# Shaping a nanobody to a Deinococcus sigma-70 domain

A tryptophan sits on a helix at this site, offering a broad aromatic face, with a phenylalanine and a methionine nearby and arginines around the rim. The target is an RNA polymerase sigma-70 region 2 domain-containing protein from Deinococcus, and the binder is a 119-residue nanobody.

Target sequence: MEQDLRDIFRDPSSDQALQDSAILLQGLADGDEAALCLLHRQYAGQLLTLAMRQGLSNPEQAVEDAFMLMYRSAGCFTRCALEPSIWIIGMAFWHFRRMRSDSVGSP

Starting nanobody: QVQLVESGGGLVQAGGSLRLSCTASGRTSNIFLMAWFRQAPGKEREFLATVFLELDSTYYMDSVKGRFTISRDKGKNTVYLQMDSLKPEDTAVYYCTAFRLGDEITAYWGQGTQVTVSS

Every structure and binding outcome here was computed, and none was measured. Residues are numbered sequentially along each chain, without an antibody scheme.

In the starting model, the nanobody's CDR1 lay against that tryptophan, target W94. CDR2 covered target I86 and F93, CDR3 reached target S73 and W87, and the framework met the target loop around L82. Each round edited the baseline, meaning the best design so far, and was compared with it.

## 1. F52L/I105P

With F52L/I105P, the nanobody ranked worse than the start. F52 in CDR2 had rested on target F9, I86 and G90. I105 in CDR3 had touched target W87 and M91, and its backbone had hydrogen-bonded to target S73. The variant could not be placed reliably. Proline lacks an amide hydrogen and restricts the backbone, so it may have disturbed that bond.

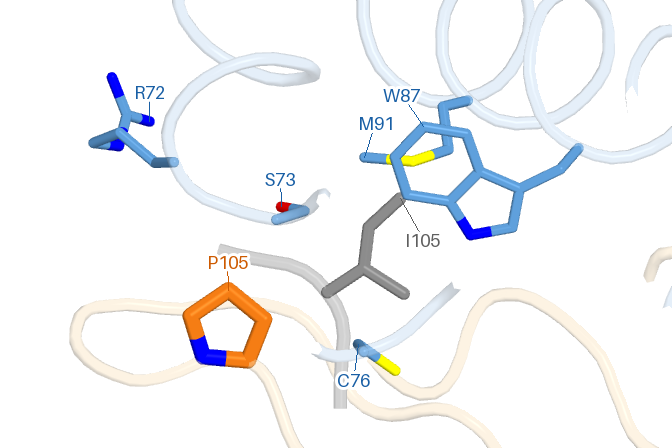
I105P beside target S73, W87 and M91, with the old side chain gray, the new one orange and target residues blue. Dashes in these pictures mark polar contacts in a single prediction; some don't hold up in repeat predictions, and the text doesn't count them.

## 2. F32L/S57Y/E104N

Predicted affinity decreased with F32L/S57Y/E104N, and the model settled on no dependable pose. Binder S57 and E104 had made little contact, whereas F32 in CDR1 had covered target G90, M91 and W94. Glycine leaves a shallow hollow on a helix that a flat ring can fill, so losing the ring is a plausible, though unisolated, cause.

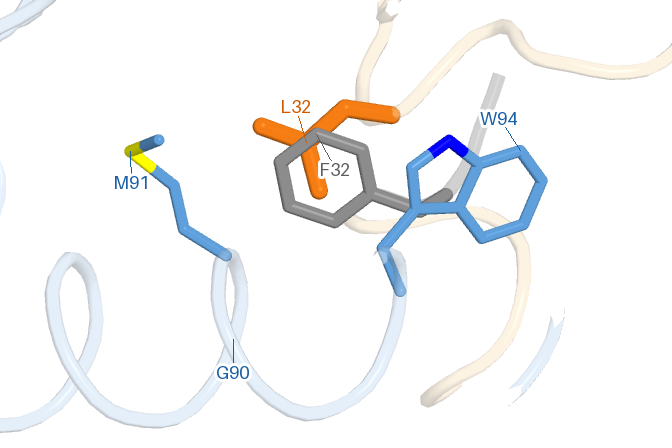
F32L with target G90, M91 and W94.

## 3. E54N/D103S/I105Q

E54N/D103S/I105Q ranked worse. Binder E54 had formed a salt bridge with target R97, and the backbone of binder D103 had bonded to target R72. The edits removed negative charge near those arginines and put a polar amide where I105 had met nonpolar surface. Any of these could have contributed, and the new contacts were too uncertain to read.

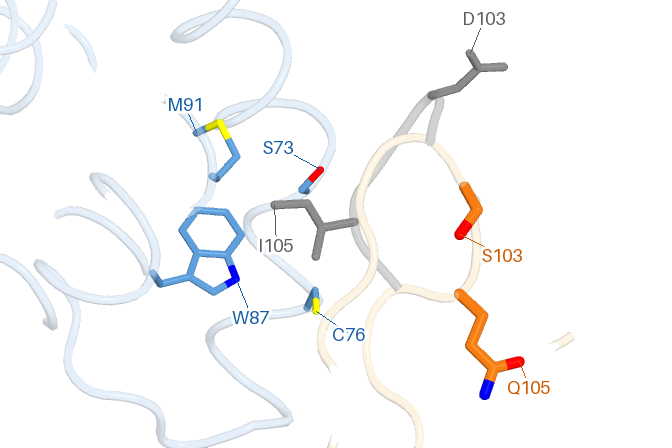
I105Q/D103S overlaid on the earlier pose, with target S73, C76, W87 and M91.

## 4. N30D/F52L

For N30D/F52L, predicted affinity rose, making this the baseline. N30 in CDR1 had leaned on target W94, while D30 formed a salt bridge with target R98. Binder L52 retained the phenylalanine's contacts with target F9, I86 and G90. The new charge pair may explain the gain, though the edits came together. Leucine's acceptance here also cast suspicion on the proline in round 1.

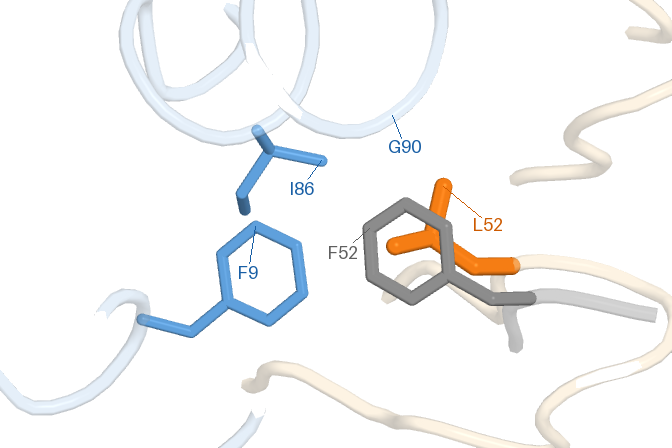
F52L with target F9, I86 and G90.

## 5. L101W/I105W

L101W/I105W sent predicted affinity down sharply. In CDR3, L101 had lain against target L69, W94, H95 and R98, and I105 had nestled among target S73, C76, F77, W87 and M91. The tryptophans probably demanded more room than these spots offered, although no trustworthy pose emerged to show it.

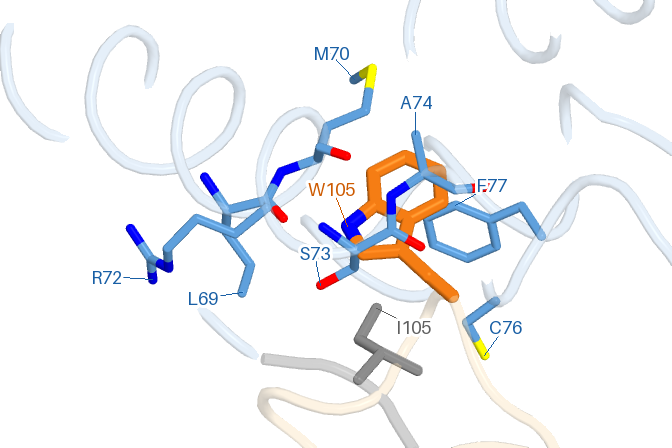
I105W superimposed on the earlier pose, near target L69, S73, C76 and F77.

## 6. T50W/F99M/I105E

The variant T50W/F99M/I105E ranked far worse, with its placement unresolved. Binder T50 had touched target L82 and I86, and binder F99 had met target C76, C80 and W87. Crowding at 50 or losing the ring at 99 might have mattered. So might glutamate at 105, since burying a charge against nonpolar residues is costly.

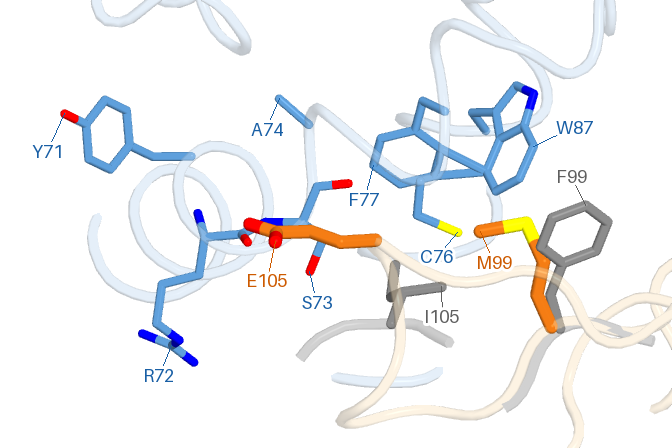
I105E/F99M laid onto the earlier pose, with target S73, C76, F77 and W87.

## 7. I31G/D103L

A large fall in predicted affinity followed I31G/D103L. Binder I31 had only grazed target W94, and binder D103 had bonded to target R72 through its backbone, which leucine could also do. Those contacts explain little, and the variant had no reliable pose. Glycine may have loosened CDR1, or the aspartate may have helped shape CDR3.

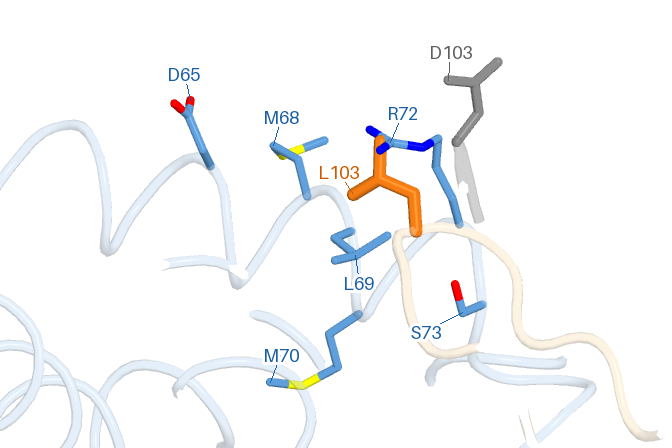
D103L overlaid on the earlier pose, near target L69, R72 and S73.

## 8. L101A

L101A alone increased predicted affinity and was carried forward. Alanine kept the contact with target W94 but gave up those with target L69, H95 and R98, including a backbone hydrogen bond to R98. Binder D30 now lay against W94 too. Lost contacts do not explain a gain, but perhaps the smaller side chain let the loops settle more comfortably around the tryptophan.

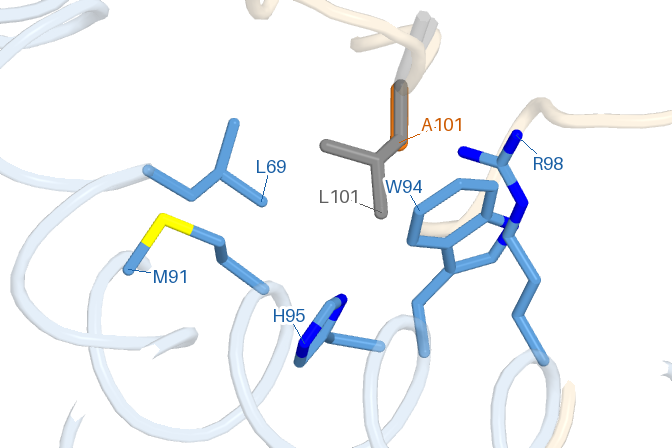
L101A with target L69, M91, W94, H95 and R98.

## 9. A101P

A101P ranked worse than the new baseline. Proline added target L69 and M91 to alanine's contact with W94, and binder D30 gained a backbone hydrogen bond to W94. However, the pose shifted, and binder F99 came away from target W87. The rigid ring may have gained local contact at the expense of the wider fit.

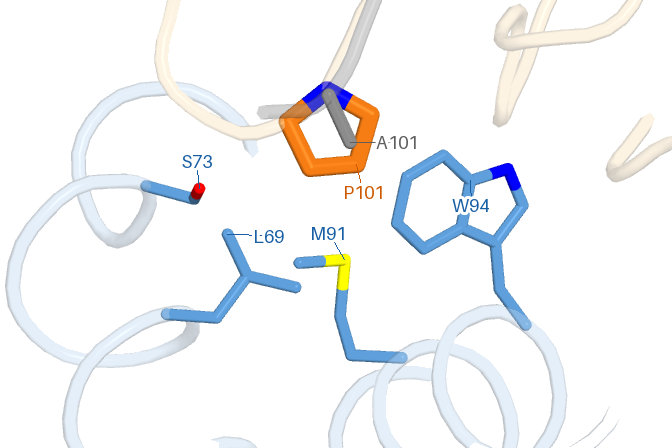
A101P with target L69, S73, M91 and W94, the old binder laid onto the new pose.

## 10. E54D/A101P

Predicted affinity fell steeply with E54D/A101P. In CDR2, D54 preserved the glutamate's contact with target F93 and its salt bridge to target R97, while also packing against that arginine. Binder P101 touched target W94, as alanine had. Proline had already been unfavorable alone, but these contacts do not account for so large a drop.

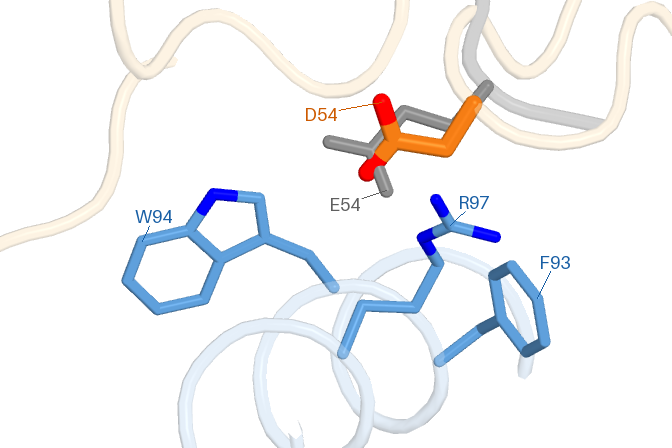
E54D with target F93, W94 and R97.

## 11. F32Y/S57D

With F32Y/S57D, predicted affinity decreased. Binder Y32 still covered target G90, M91 and W94, but D57 in CDR2 lost the serine's contact with target F9 and only brushed L5. Binder L52 also left target I86, and binder E54 left target F93. Either the added hydroxyl or a charge beside nonpolar residues may have nudged CDR2 away.

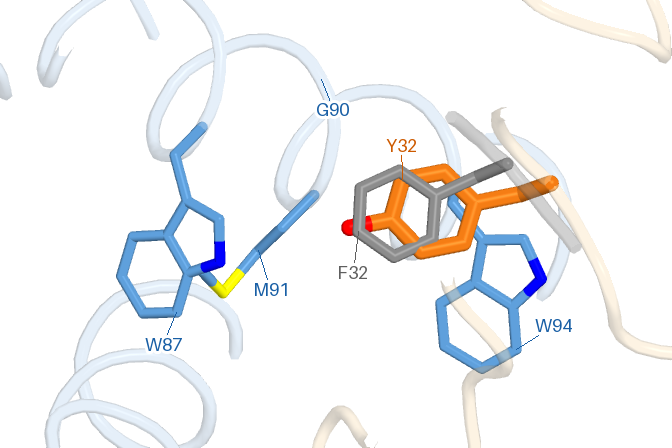
F32Y with target W87, G90, M91 and W94.

## 12. F32D/E54W

F32D/E54W ranked far worse and yielded no credible pose. Binder position 32 traded its ring for a charge facing target G90, M91 and W94, while position 54 lost the acid that had paired with target R97. Both edits appear to have opposed the local chemistry, and their effects could not be separated.

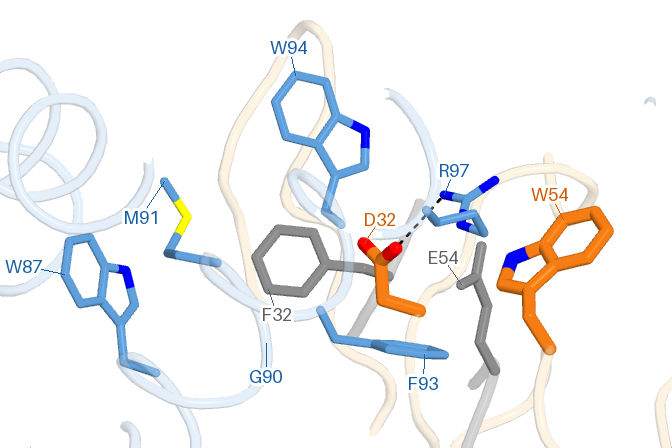
F32D/E54W with target G90, M91, F93, W94 and R97.

## 13. E54D/F99L/A107D

Predicted affinity increased with E54D/F99L/A107D, and all three edits entered the baseline. In CDR3, A107 had scarcely reached target C76, whereas D107 lay against target C76, R79 and C80 and formed a salt bridge with R79. Binder L99 kept target C76 and L82 but released C80 and W87. Binder D54 stayed paired with target R97. The added salt bridge is an appealing explanation, though no variant isolated it.

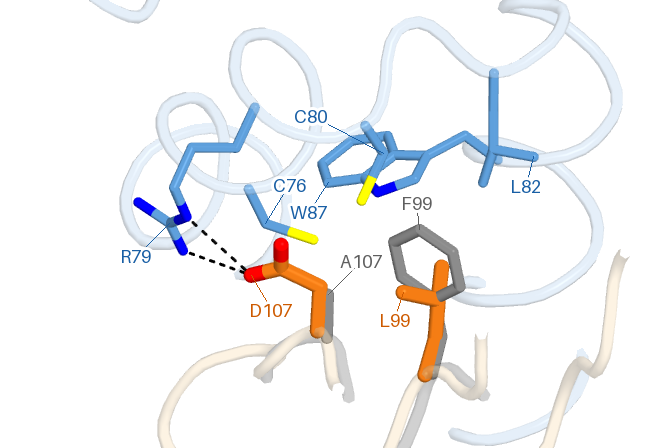
F99L/A107D with target C76, R79, C80, L82 and W87.

## 14. A101P

On this baseline, A101P lowered predicted affinity. Proline touched target W94 just as alanine had, but binder T50 lost target I86, and binder Y59 lost its packing and hydrogen bond with target R6. As in round 9, the losses lay elsewhere, suggesting that stiffening CDR3 here altered how the whole nanobody sat.

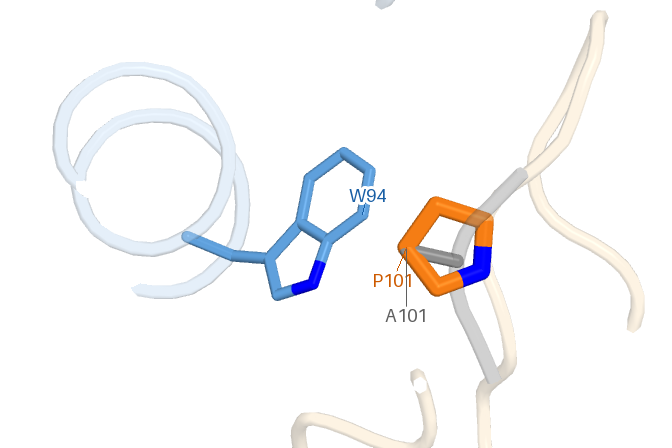
A101P beside target W94.

## 15. T50S/D56E/D107F

T50S/D56E/D107F ranked far worse. Binder F107 still touched target R79 and C80 but could not form the salt bridge. Binder S50, lacking threonine's methyl group, barely reached target I86. Binder E56 escaped the aspartate's like-charge encounter with target E2 but found no stable partner. The lost charge pair and looser CDR2 packing probably outweighed that relief.

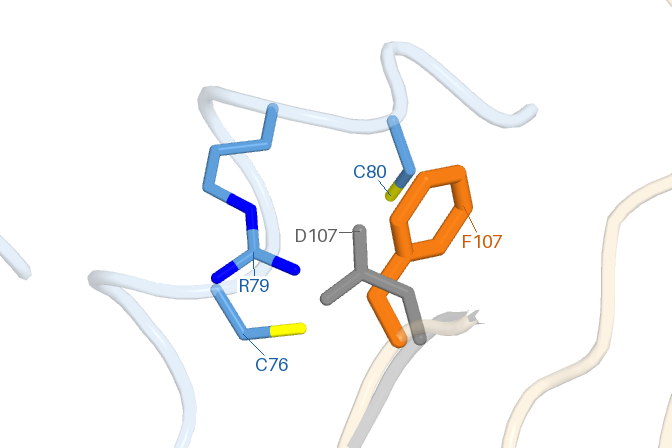
D107F with target C76, R79 and C80.

## 16. D30N/A101V/I105L

The edits D30N/A101V/I105L reduced predicted affinity. Binder N30 exchanged contact with target W94 for a hydrogen bond to R98, and binder V101 added target L69. Binder L105 kept the backbone bond to target S73 but swapped W87 for F77. Meanwhile, binder T50 left target I86, and binder D54 left F93 while gaining a salt bridge to R98. With gains and losses so mixed, no single cause stood out.

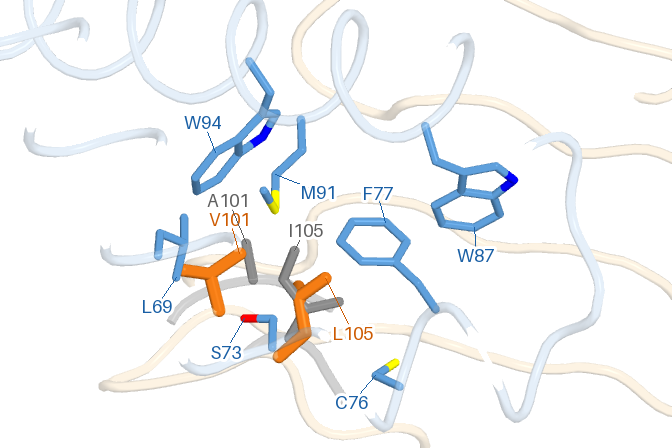
I105L/A101V with target L69, S73, F77, W87, M91 and W94.

## 17. I105V/D107E

I105V/D107E ranked better and became the baseline. Binder V105 gave up target W87 but retained C76, M91 and the backbone bond to S73. Binder E107 no longer touched target C76, yet kept C80 and the salt bridge with R79. The contacts do not reveal why this helped. Valine may have fitted more easily, or the longer acid may have met the arginine with less strain.

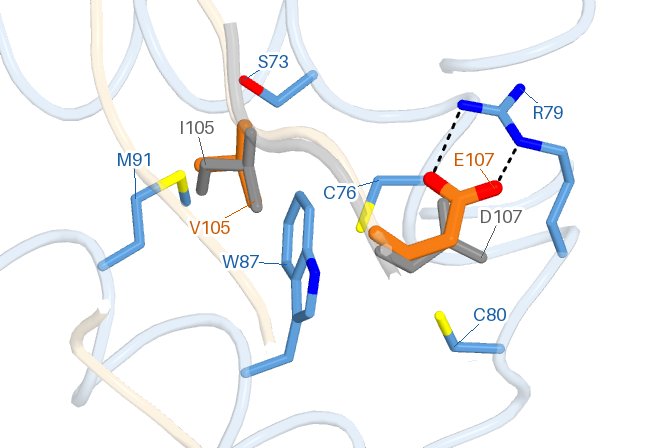
I105V/D107E with target S73, C76, R79, C80, W87 and M91.

## 18. D30V/V105W

Under D30V/V105W, predicted affinity fell heavily, and the binding pose became uncertain. Valine's side chain could not reproduce the hydrogen bond that binder D30 now made with target W94. Tryptophan at 105 probably crowded the space beside target S73, C76 and M91, consistent with round 5, though it was never tested alone.

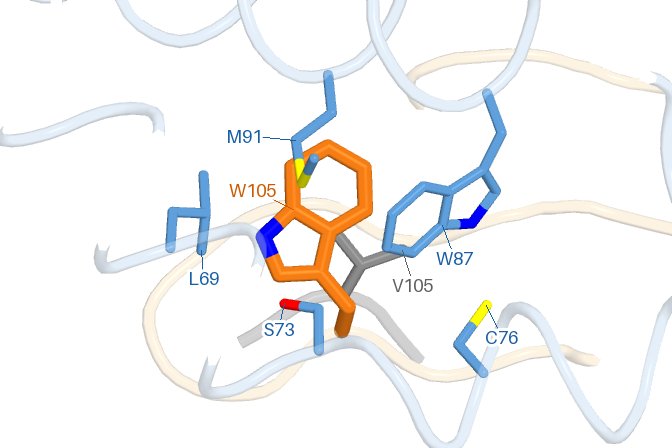
V105W superimposed on the earlier pose, with target L69, S73, C76, W87 and M91.

## The best design and what this target wants

The round 17 design was the best overall, ranking far better than the start with a confidently predicted interface. Relative to the start, it carried N30D/F52L/E54D/F99L/L101A/I105V/A107E.

Final nanobody: QVQLVESGGGLVQAGGSLRLSCTASGRTSDIFLMAWFRQAPGKEREFLATVLLDLDSTYYMDSVKGRFTISRDKGKNTVYLQMDSLKPEDTAVYYCTALRAGDEVTEYWGQGTQVTVSS

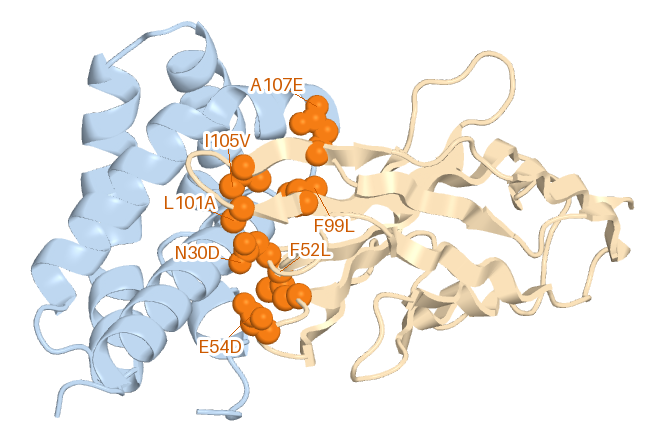
The final complex, with the target pale blue, the binder pale orange and side chains that differ from the start as orange spheres.

The predictions favored a closely fitted nonpolar center. Binder F32 covered target G90, M91 and W94, while T50, L52 and Y59 gathered around target I86. Leucine served at 99, against target C76 and L82. The unedited framework residues F37, F47 and W109 together covered target C80 and L82.

In CDR3, they favored alanine at 101 against target W94, the only gain traced to a single edit. They also favored a compact, branched nonpolar residue at 105, with the backbone at 103 and 105 bonded to target R72 and S73.

At the rim, they favored acids: binder D54 paired with target R97, E107 paired with target R79, and D30 hydrogen-bonded to target W94.

The predictions argued most directly against proline at 101. With less certainty, because the edits came in groups, they discouraged replacing F32 or D103, removing the rim acids, and putting proline, tryptophan or a polar side chain at 105. Overall, they favored fit and complementary charge over added bulk.